A nanobody against a DUF2513 domain-containing protein

Target, the DUF2513 domain-containing protein: MRRDPDLEREILLAIESYDGEAAPGYANLGDLGAARIQVNYQVRLLDEAGLIFAVDAETMGDRFAMLPIRLTMAGHEYLDTIRDEEVWRRTKEGARAVGSFSLATLGALARGLVREKIRKHTGVEVDL

Starting nanobody: EVQLVESGGGLVQAGGSLRLSCVASGIDNGLSFMAWYRQPPGNERDWVATIFEDETFYADSVKGRFTVSRDNAKNTLYLQMNSLEPEDTATYYCWDLFEEIWGQGTLVTVSS

Backbone model:
């Protein structure tokens, strides 16, 4: 099973947008256009990386099931850097050009792109 | 207008060296994220080397032989290619991530 950075980003967006304040206490991801087992796999990786809190919910009828509870602060900060579609597209191009799709690499690239965008539009240089 | 212009390509014998240059015009981003790609005859464009802020990155096939660098005073990106092999024959392009532009390329031919 491969890591899918695009699906990981969509999962983070789906968890952020979920407004179920009462029960059941976990986010409903809806239809993300990917196989359920693939979504479950990325959720497990995001939980291992500390970007979300999720609970193991595997059953005989639902292999690798995970219940995403919420984004962590690190998850919010990462998502904020890659939220913009143009930034995300360029982040992936940069990741290919440095030979790494690690979350640390994606984050560093995205922050660099956002910093340049701010400088170009405002003239203000920021340290992110 | 912004543009990238590569130069320094040519014919060289195996084991030789070449230095490619990429002059960036109208670009004021400090050349902080730039890369070299190459397209062998009849093949797709392959990544070669990248400079990102103060870090450099290389494809496995060129590690130890190629060095990417920049001179901000001249607004120029360089690729030093040593120990050239016939498999290094390609058109070499520079690329700027922030401006999203490519140069027109410079041909390198390595004879056996």
């Amino acid at each position: 099973m491969r890591r899918d950075p695009d699906l990981e980003r969509e999962i983070l967006l789906a968890i952020e947008s979920y407004d179920g304040e009462a029960a059941p206490g976990y986010a409903n991801l809806g239809d993300l256009g990917a196989a359920r087992i693939q979504v479950n796999y990325q959720v497990r990786l995001l939980d291992e990386a500390g970007l979300i809190f999720a609970v193991d919910a595997e059953t005989m009828g639902d292999r690798f099931a995970m219940l995403p509870i919420r984004l962590t602060m690190a998850g919010h900060e990462y998502l904020d850097t890659i939220r913009d579609e143009e930034v995300w597209r360029r982040t992936k191009e940069g990741a290919r050009a440095v030979g790494s799709f690690s979350l640390a690499t994606l984050g560093a690239l995205a922050r660099g792109l956002v910093r340049e965008k701010i400088r170009k539009h405002t003239g203000v240089e920021v340290d992110l | 207008e912004v543009q990238l212009v590569e130069s320094g390509g040519g014919l060289v014998q195996a084991g030789g060296s070449l230095r490619l240059s990429c002059v960036a015009s109208g670009i004021d981003n400090g050349l902080s994220f730039m890369a070299w790609y190459r397209q062998p005859p009849g093949n797709e464009r392959d990544w070669v080397a990248t400079i990102f802020e103060d870090e450099t990155f290389y494809a496995d096939s060129v590690k130890g032989r190629f060095t990417v660098s920049r001179d901000n005073a001249k607004n120029t990106l360089y690729l030093q290619m040593n120990s050239l092999e016939p498999e290094d024959t390609a058109t070499y392009y520079c690329w700027d991530l922030f401006e999203e532009i490519w140069g027109q390329g410079t041909l390198v031919t390595v004879s056996s």

The site lay on the target's helices. Its middle was nonpolar, formed by Gly94, Ala97, Val98, Leu109, Gly112 and Leu113, with Arg89, Arg90 and Glu93 on one flank and Arg115, Glu116, Arg119 and Lys120 on another. Numbering is sequential along each chain and follows no antibody scheme.

Every effect described rests on a model's rating of the interface, so structures and outcomes alike were computed, not measured. Each variant was made from the current lead, the best nanobody up to that point.

1. Glu99Arg reversed the charge of a CDR3 residue that formed a salt bridge with target Lys120. The variant came out behind in the prediction and was dropped. It could not be placed reliably on the target, so one can only infer that the starting interface depended on that bridge or tolerated the added positive charge poorly.

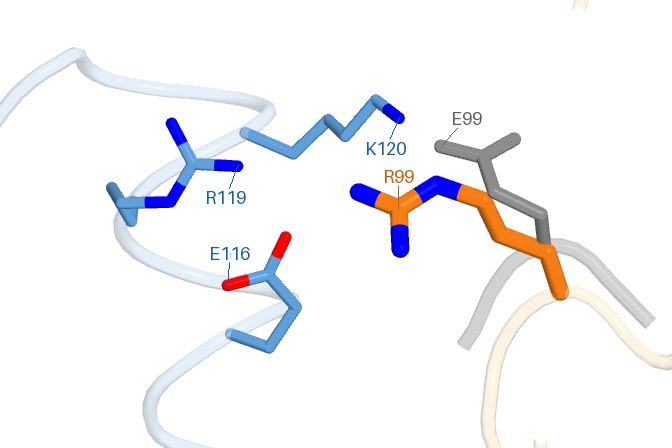
Glu99Arg overlaid on the earlier pose, with the old side chain gray, the new one orange, and target Glu116, Arg119 and Lys120 blue. Each close-up shows one of several predicted models, with close polar atoms joined by dashes; only those that persist from model to model count as bonds in the text.

2. Phe52Trp/Glu100Asp enlarged a CDR2 ring resting on target Leu109 and shortened a CDR3 acid that paired with target Arg89 and Arg90, close to the target's acidic Glu86 and Glu93. Predicted binding was about level, and the starting design remained the current lead. Trp52 touched target Gly94, Leu109 and Leu113 and hydrogen-bonded to the Leu109 backbone, while Asp100 kept only the bridge to target Arg89. Binder Phe33 changed partners and binder Thr50 lost its hydrogen bond, so gains and losses may have cancelled.

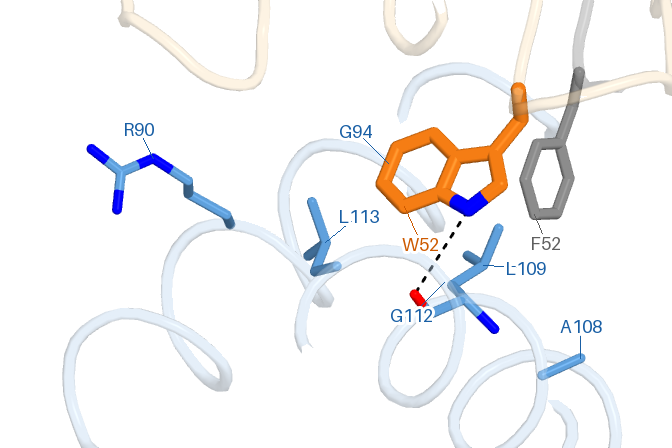
Phe52Trp beside target Gly94, Leu109 and Leu113.

3. Asp28Asn/Phe57Arg neutralized a CDR1 acid paired with target Arg119 and put a charge in place of a CDR2 ring lying against target Val98. The pair was predicted to diminish binding greatly, and no dependable pose emerged. Arginine is a poor partner for a nonpolar patch, but removing the salt bridge could also have contributed.

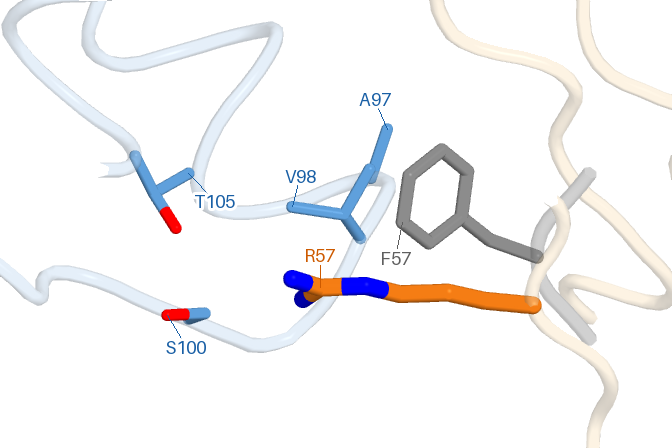
Phe57Arg near target Ala97, Val98 and Thr105.

4. Glu53Tyr put an aromatic ring where a CDR2 acid had formed a salt bridge with target Arg115. This variant fell behind the current lead in the prediction, and its placement was uncertain. Tyrosine cannot replace the negative charge, which suggests that the pairing helped hold the starting design.

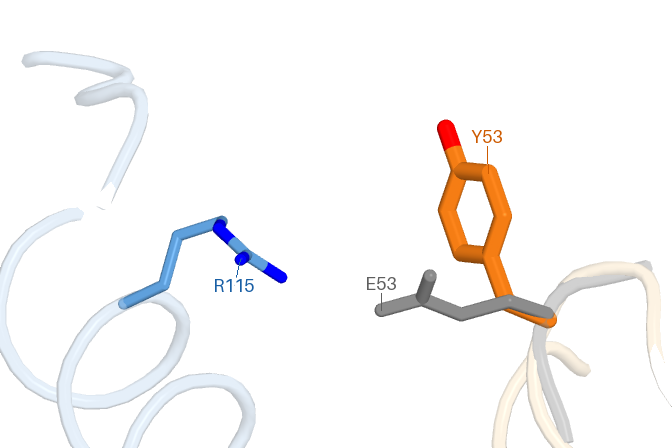
Glu53Tyr overlaid on the earlier pose, with target Arg115.

5. Phe33Met/Phe52Ile exchanged two rings for nonaromatic side chains. Phe33, in CDR1, had covered target Gly94, Val98 and Leu109, and Phe52 had shared that leucine. The prediction put the variant far behind, with no well-defined pose. Both replacements were still hydrophobic, so the middle of the site probably needed the breadth of a ring at one or both positions.

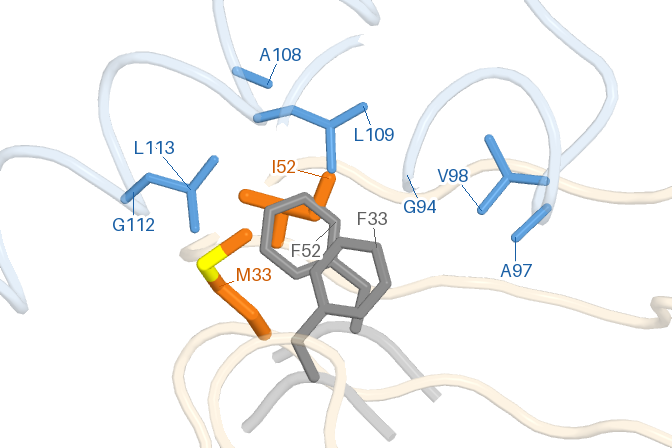
Phe33Met/Phe52Ile with target Gly94, Val98 and Leu109.

6. Leu97Tyr/Glu100Asp altered two CDR3 residues, the leucine lying against target Arg90 and Leu113 and the acid bridging target Arg89 and Arg90. Together they were predicted to boost binding, and the variant became the current lead. Tyr97 kept the leucine's contacts, added target Glu93 and Gly94, and made hydrogen bonds with target Arg90 involving each residue's backbone. Asp100 stayed paired with that arginine. The broad ring plausibly filled the space left open by the target's glycine, although neither change was tested alone.

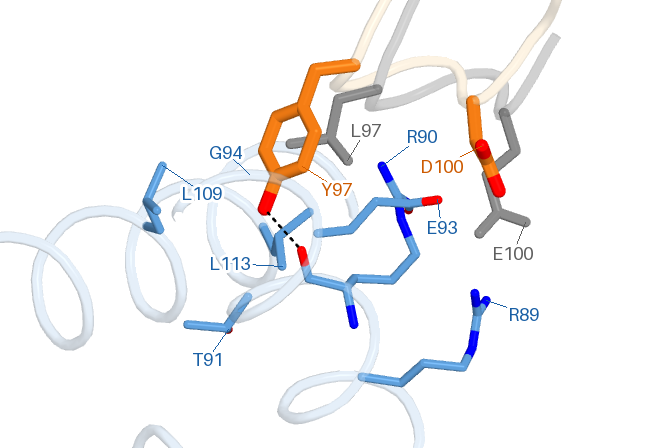
Leu97Tyr/Glu100Asp with target Arg90, Glu93, Gly94 and Leu113.

7. Asp28Ile/Phe52Trp removed the acid paired with target Arg119 and enlarged the CDR2 ring, which by now rested on target Val98. The variant came out ahead in the prediction, and both changes were carried forward. Ile28 lay against target Arg119, and Trp52 reached target Ala108 and Leu109. Wider nonpolar coverage by the indole is a reasonable explanation. The same tryptophan had brought no net gain in variant 2, however, where it sat differently, so its surroundings or Ile28 may have mattered.

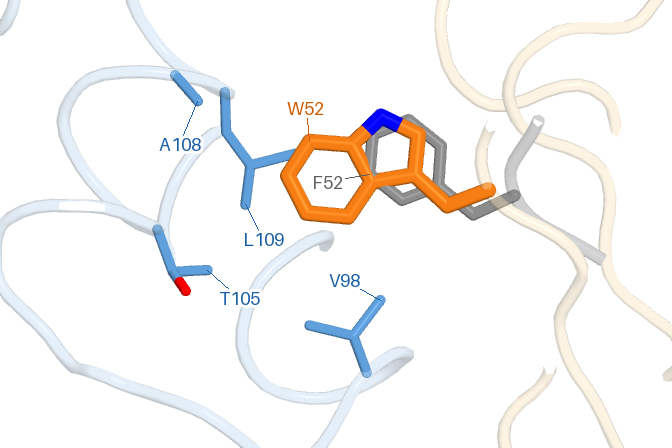
Phe52Trp with target Val98, Thr105, Ala108 and Leu109.

8. Phe57Pro/Asp100Tyr replaced the ring on target Val98 and the acid lying against target Arg90 near Glu93. Predicted binding diminished sharply. Pro57 still touched the valine, and Tyr100 hydrogen-bonded to target Arg89 and Glu93. However, binder Tyr97 lost its hydrogen bonds with target Arg90, and binder Trp95 left target Glu93. The bulky Tyr100 may have displaced its neighbours, or proline may have strained the CDR2 backbone.

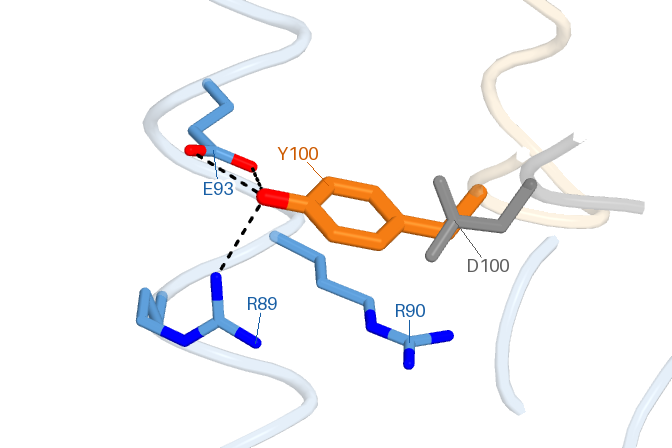
Asp100Tyr with target Arg89, Arg90 and Glu93.

9. Glu99Arg was tried again, now on a lead carrying four changes, in which Glu99 still paired with target Lys120. It came out ahead in the prediction and became the current lead. Arg99 lay along target Glu116, though near the like charge of target Arg119, and binder Phe98 gained contact with target Leu109. The same change had fallen behind in variant 1. Perhaps the remodelled centre now held the pose without the old bridge, letting the long arginine make use of a different neighbour.

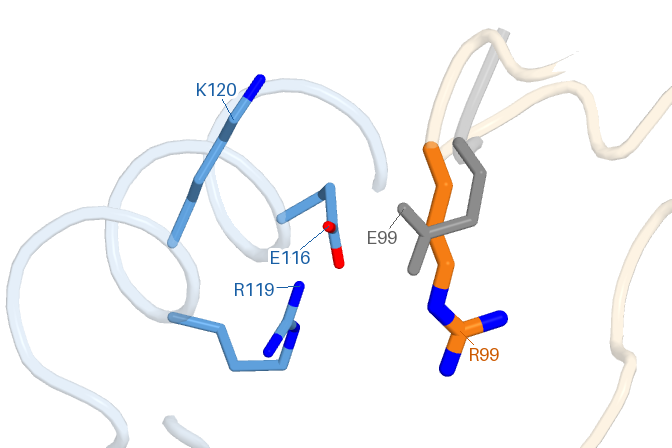
Glu99Arg with target Glu116, Arg119 and Lys120.

10. Trp52Phe/Phe98Tyr shrank the ring spanning target Val98, Thr105, Ala108 and Leu109, and added a hydroxyl to the CDR3 ring on target Leu109, Gly112 and Leu113. The variant landed far behind in the prediction. Phe52 no longer reached target Thr105 or Ala108, while Tyr98 kept the same partners. Binder Phe33, Trp47 and Thr50 all lost hold of target Ala97, although binder Arg99 gained a salt bridge to target Glu116. Reduced coverage, a hydroxyl in nonpolar surroundings, or both could account for the result.

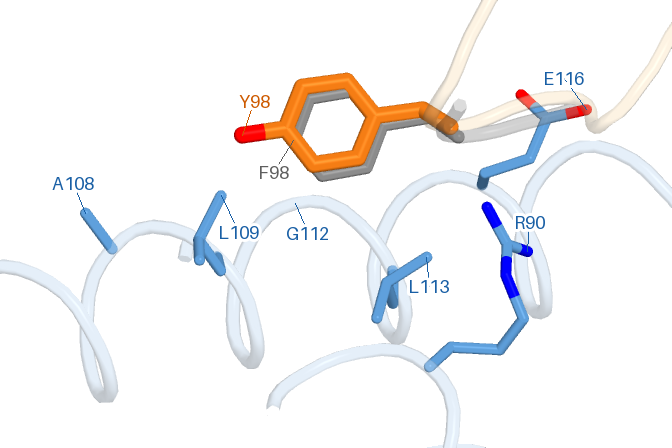
Phe98Tyr with target Leu109, Gly112 and Leu113.

11. Thr50Ser/Arg99Phe trimmed the CDR2 residue hydrogen-bonded to the backbone of target Ala97 and replaced the arginine beside target Glu116. These changes were predicted to diminish binding. Ser50 kept the hydrogen bond and Phe99 still touched the glutamate, with only the contact between binder Phe98 and target Leu109 lost elsewhere. The contacts do little to explain this outcome.

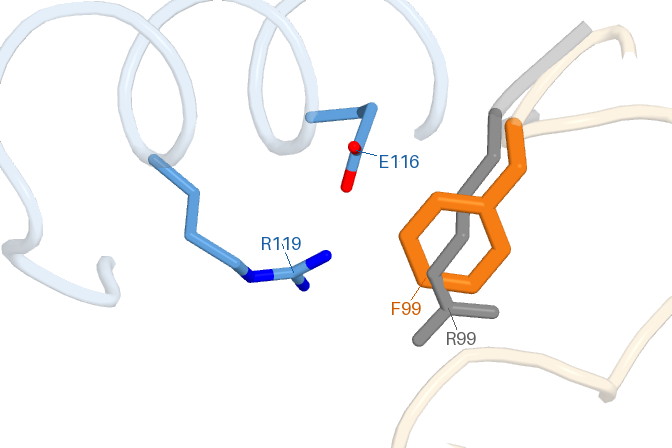
Arg99Phe with target Glu116 and Arg119.

12. Asn29Asp/Tyr97Leu added a charge at a CDR1 position with no consistent contact and removed the tyrosine spanning target Arg90, Gly94, Leu109 and Leu113. In the prediction, the variant came out far behind. Asp29 formed a salt bridge with target Arg119, close to the like charge of target Glu116, and Leu97 kept only its backbone hydrogen bond to target Arg90. The nanobody shifted, carrying its Phe33 from target Gly94, Ala97 and Val98 to Gly112, Leu113 and Glu116. Losing the tyrosine may have loosened the pose while the new bridge drew it aside.

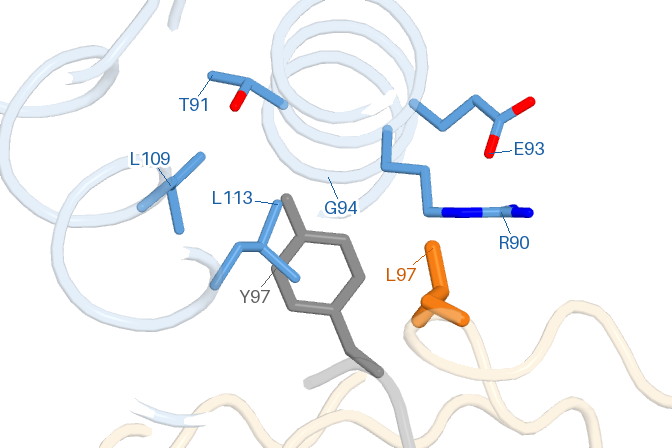
Tyr97Leu with target Arg90, Gly94, Leu109 and Leu113.

13. Phe57Trp/Asp100Glu enlarged the ring on target Val98 and lengthened the acid paired with target Arg90. The prediction placed it behind the current lead. Trp57 added a hydrogen bond to the valine's backbone, and Glu100 kept the salt bridge but approached target Glu86. Binder Phe33, Trp47 and Thr50 lost their contacts with target Ala97. That loss, or repulsion between the acids, may have outweighed the gains.

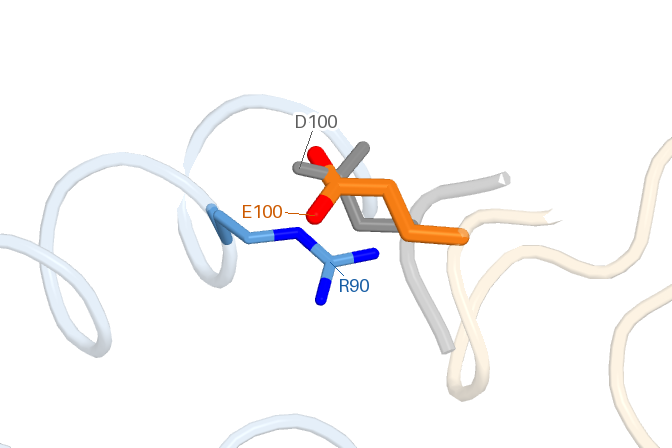
Asp100Glu with target Arg90.

14. Trp52Phe/Tyr97Leu restored two starting residues, replacing the indole that stretched from target Val98 to Thr105, Ala108 and Leu109, and the tyrosine between target Arg90 and the two leucines. A large drop in binding was predicted. Phe52 lost target Thr105, and Leu97 lost target Leu109, Leu113 and the hydrogen bond to the Arg90 backbone. This supported the value of the larger rings without showing how much each contributed.

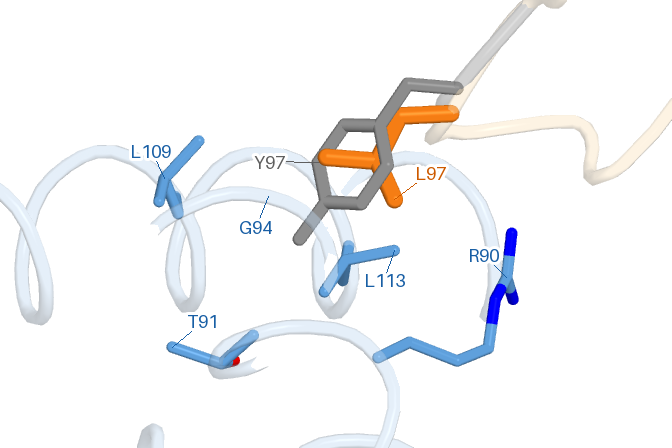
Tyr97Leu among target Arg90, Thr91, Gly94, Leu109 and Leu113.

15. Trp52Ala cut the side chain covering target Val98, Thr105, Ala108 and Leu109 down to a methyl group. It was predicted to diminish binding severely, and the nanobody had no reliable placement. As a single change, it isolated this position, and the likeliest reading is that alanine left a large gap over the nonpolar patch.

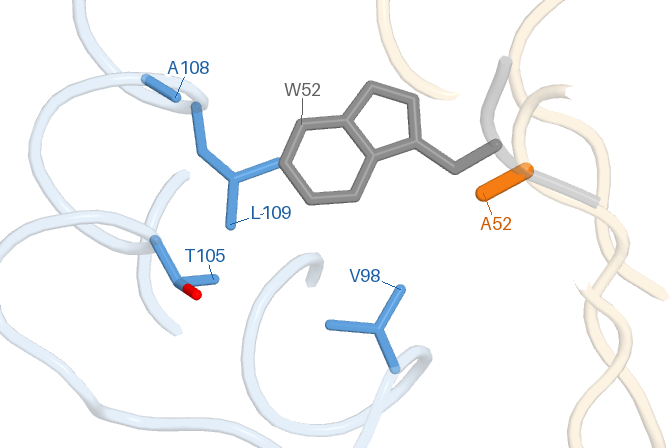
Trp52Ala with target Val98, Thr105, Ala108 and Leu109.

16. Thr50Tyr/Tyr97Ile put a large ring at the small residue bonded to the backbone of target Ala97, and a branched side chain in place of the tyrosine on target Arg90, Gly94, Leu109 and Leu113. The variant came out far behind in the prediction and gave no trustworthy pose. Crowding at binder position 50 and lost coverage at 97 were both plausible causes.

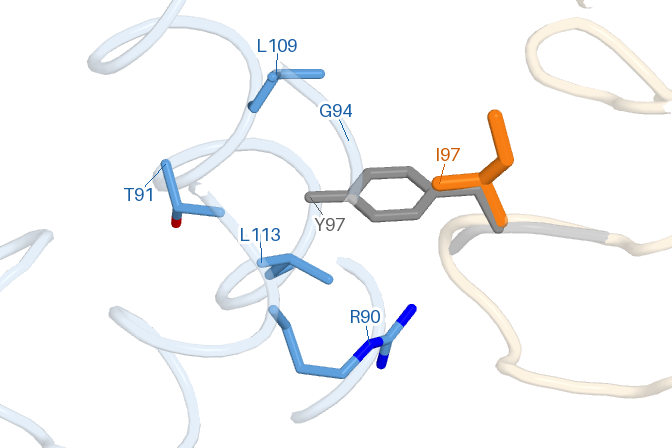
Tyr97Ile overlaid on the earlier pose, with target Arg90, Gly94, Leu109 and Leu113.

The best design was variant 9, carrying Asp28Ile/Phe52Trp/Leu97Tyr/Glu99Arg/Glu100Asp. It came out far ahead of the starting nanobody in the prediction, and its interface was modelled with confidence.

Final nanobody: EVQLVESGGGLVQAGGSLRLSCVASGIINGLSFMAWYRQPPGNERDWVATIWEDETFYADSVKGRFTVSRDNAKNTLYLQMNSLEPEDTATYYCWDYFRDIWGQGTLVTVSS

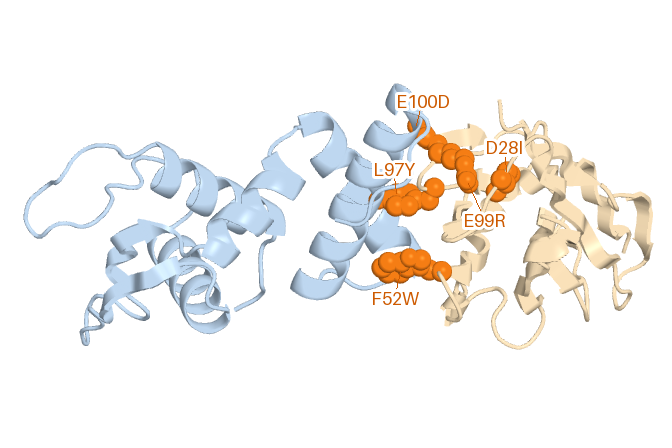
The whole final complex, with the target pale blue, the binder pale orange and the side chains that differ from the start as orange spheres.

Against this target, the predictions favor broad aromatic side chains over the nonpolar middle of the site. Binder Trp52 covered target Val98, Thr105, Ala108 and Leu109, while binder Tyr97 lay across target Gly94 and both leucines and hydrogen-bonded with target Arg90. Binder Phe33, Phe57 and Phe98 completed that surface, with binder Trp95 against target Glu93. Binder Trp47 and a small hydroxyl side chain at position 50 held target Ala97. Most changes came in pairs, so among these positions only 52 was shown to matter on its own.

At the charged edges, the predictions favor a short acid at binder position 100 facing target Arg90 and, at least in the starting design, an acid at binder position 53 facing target Arg115. Arginine at binder position 99 was favored only after the other four changes were in place. Binder Ile28 had no steady contact in the final model, and its contribution remained unclear. The predictions argue against shrinking the central rings, and, less certainly, against charge or proline at binder position 57, bulk at 50 or 100, and a hydroxyl at 98. An extra salt bridge or hydrogen bond at the edge did not rescue predicted binding in variants that gave up central contacts.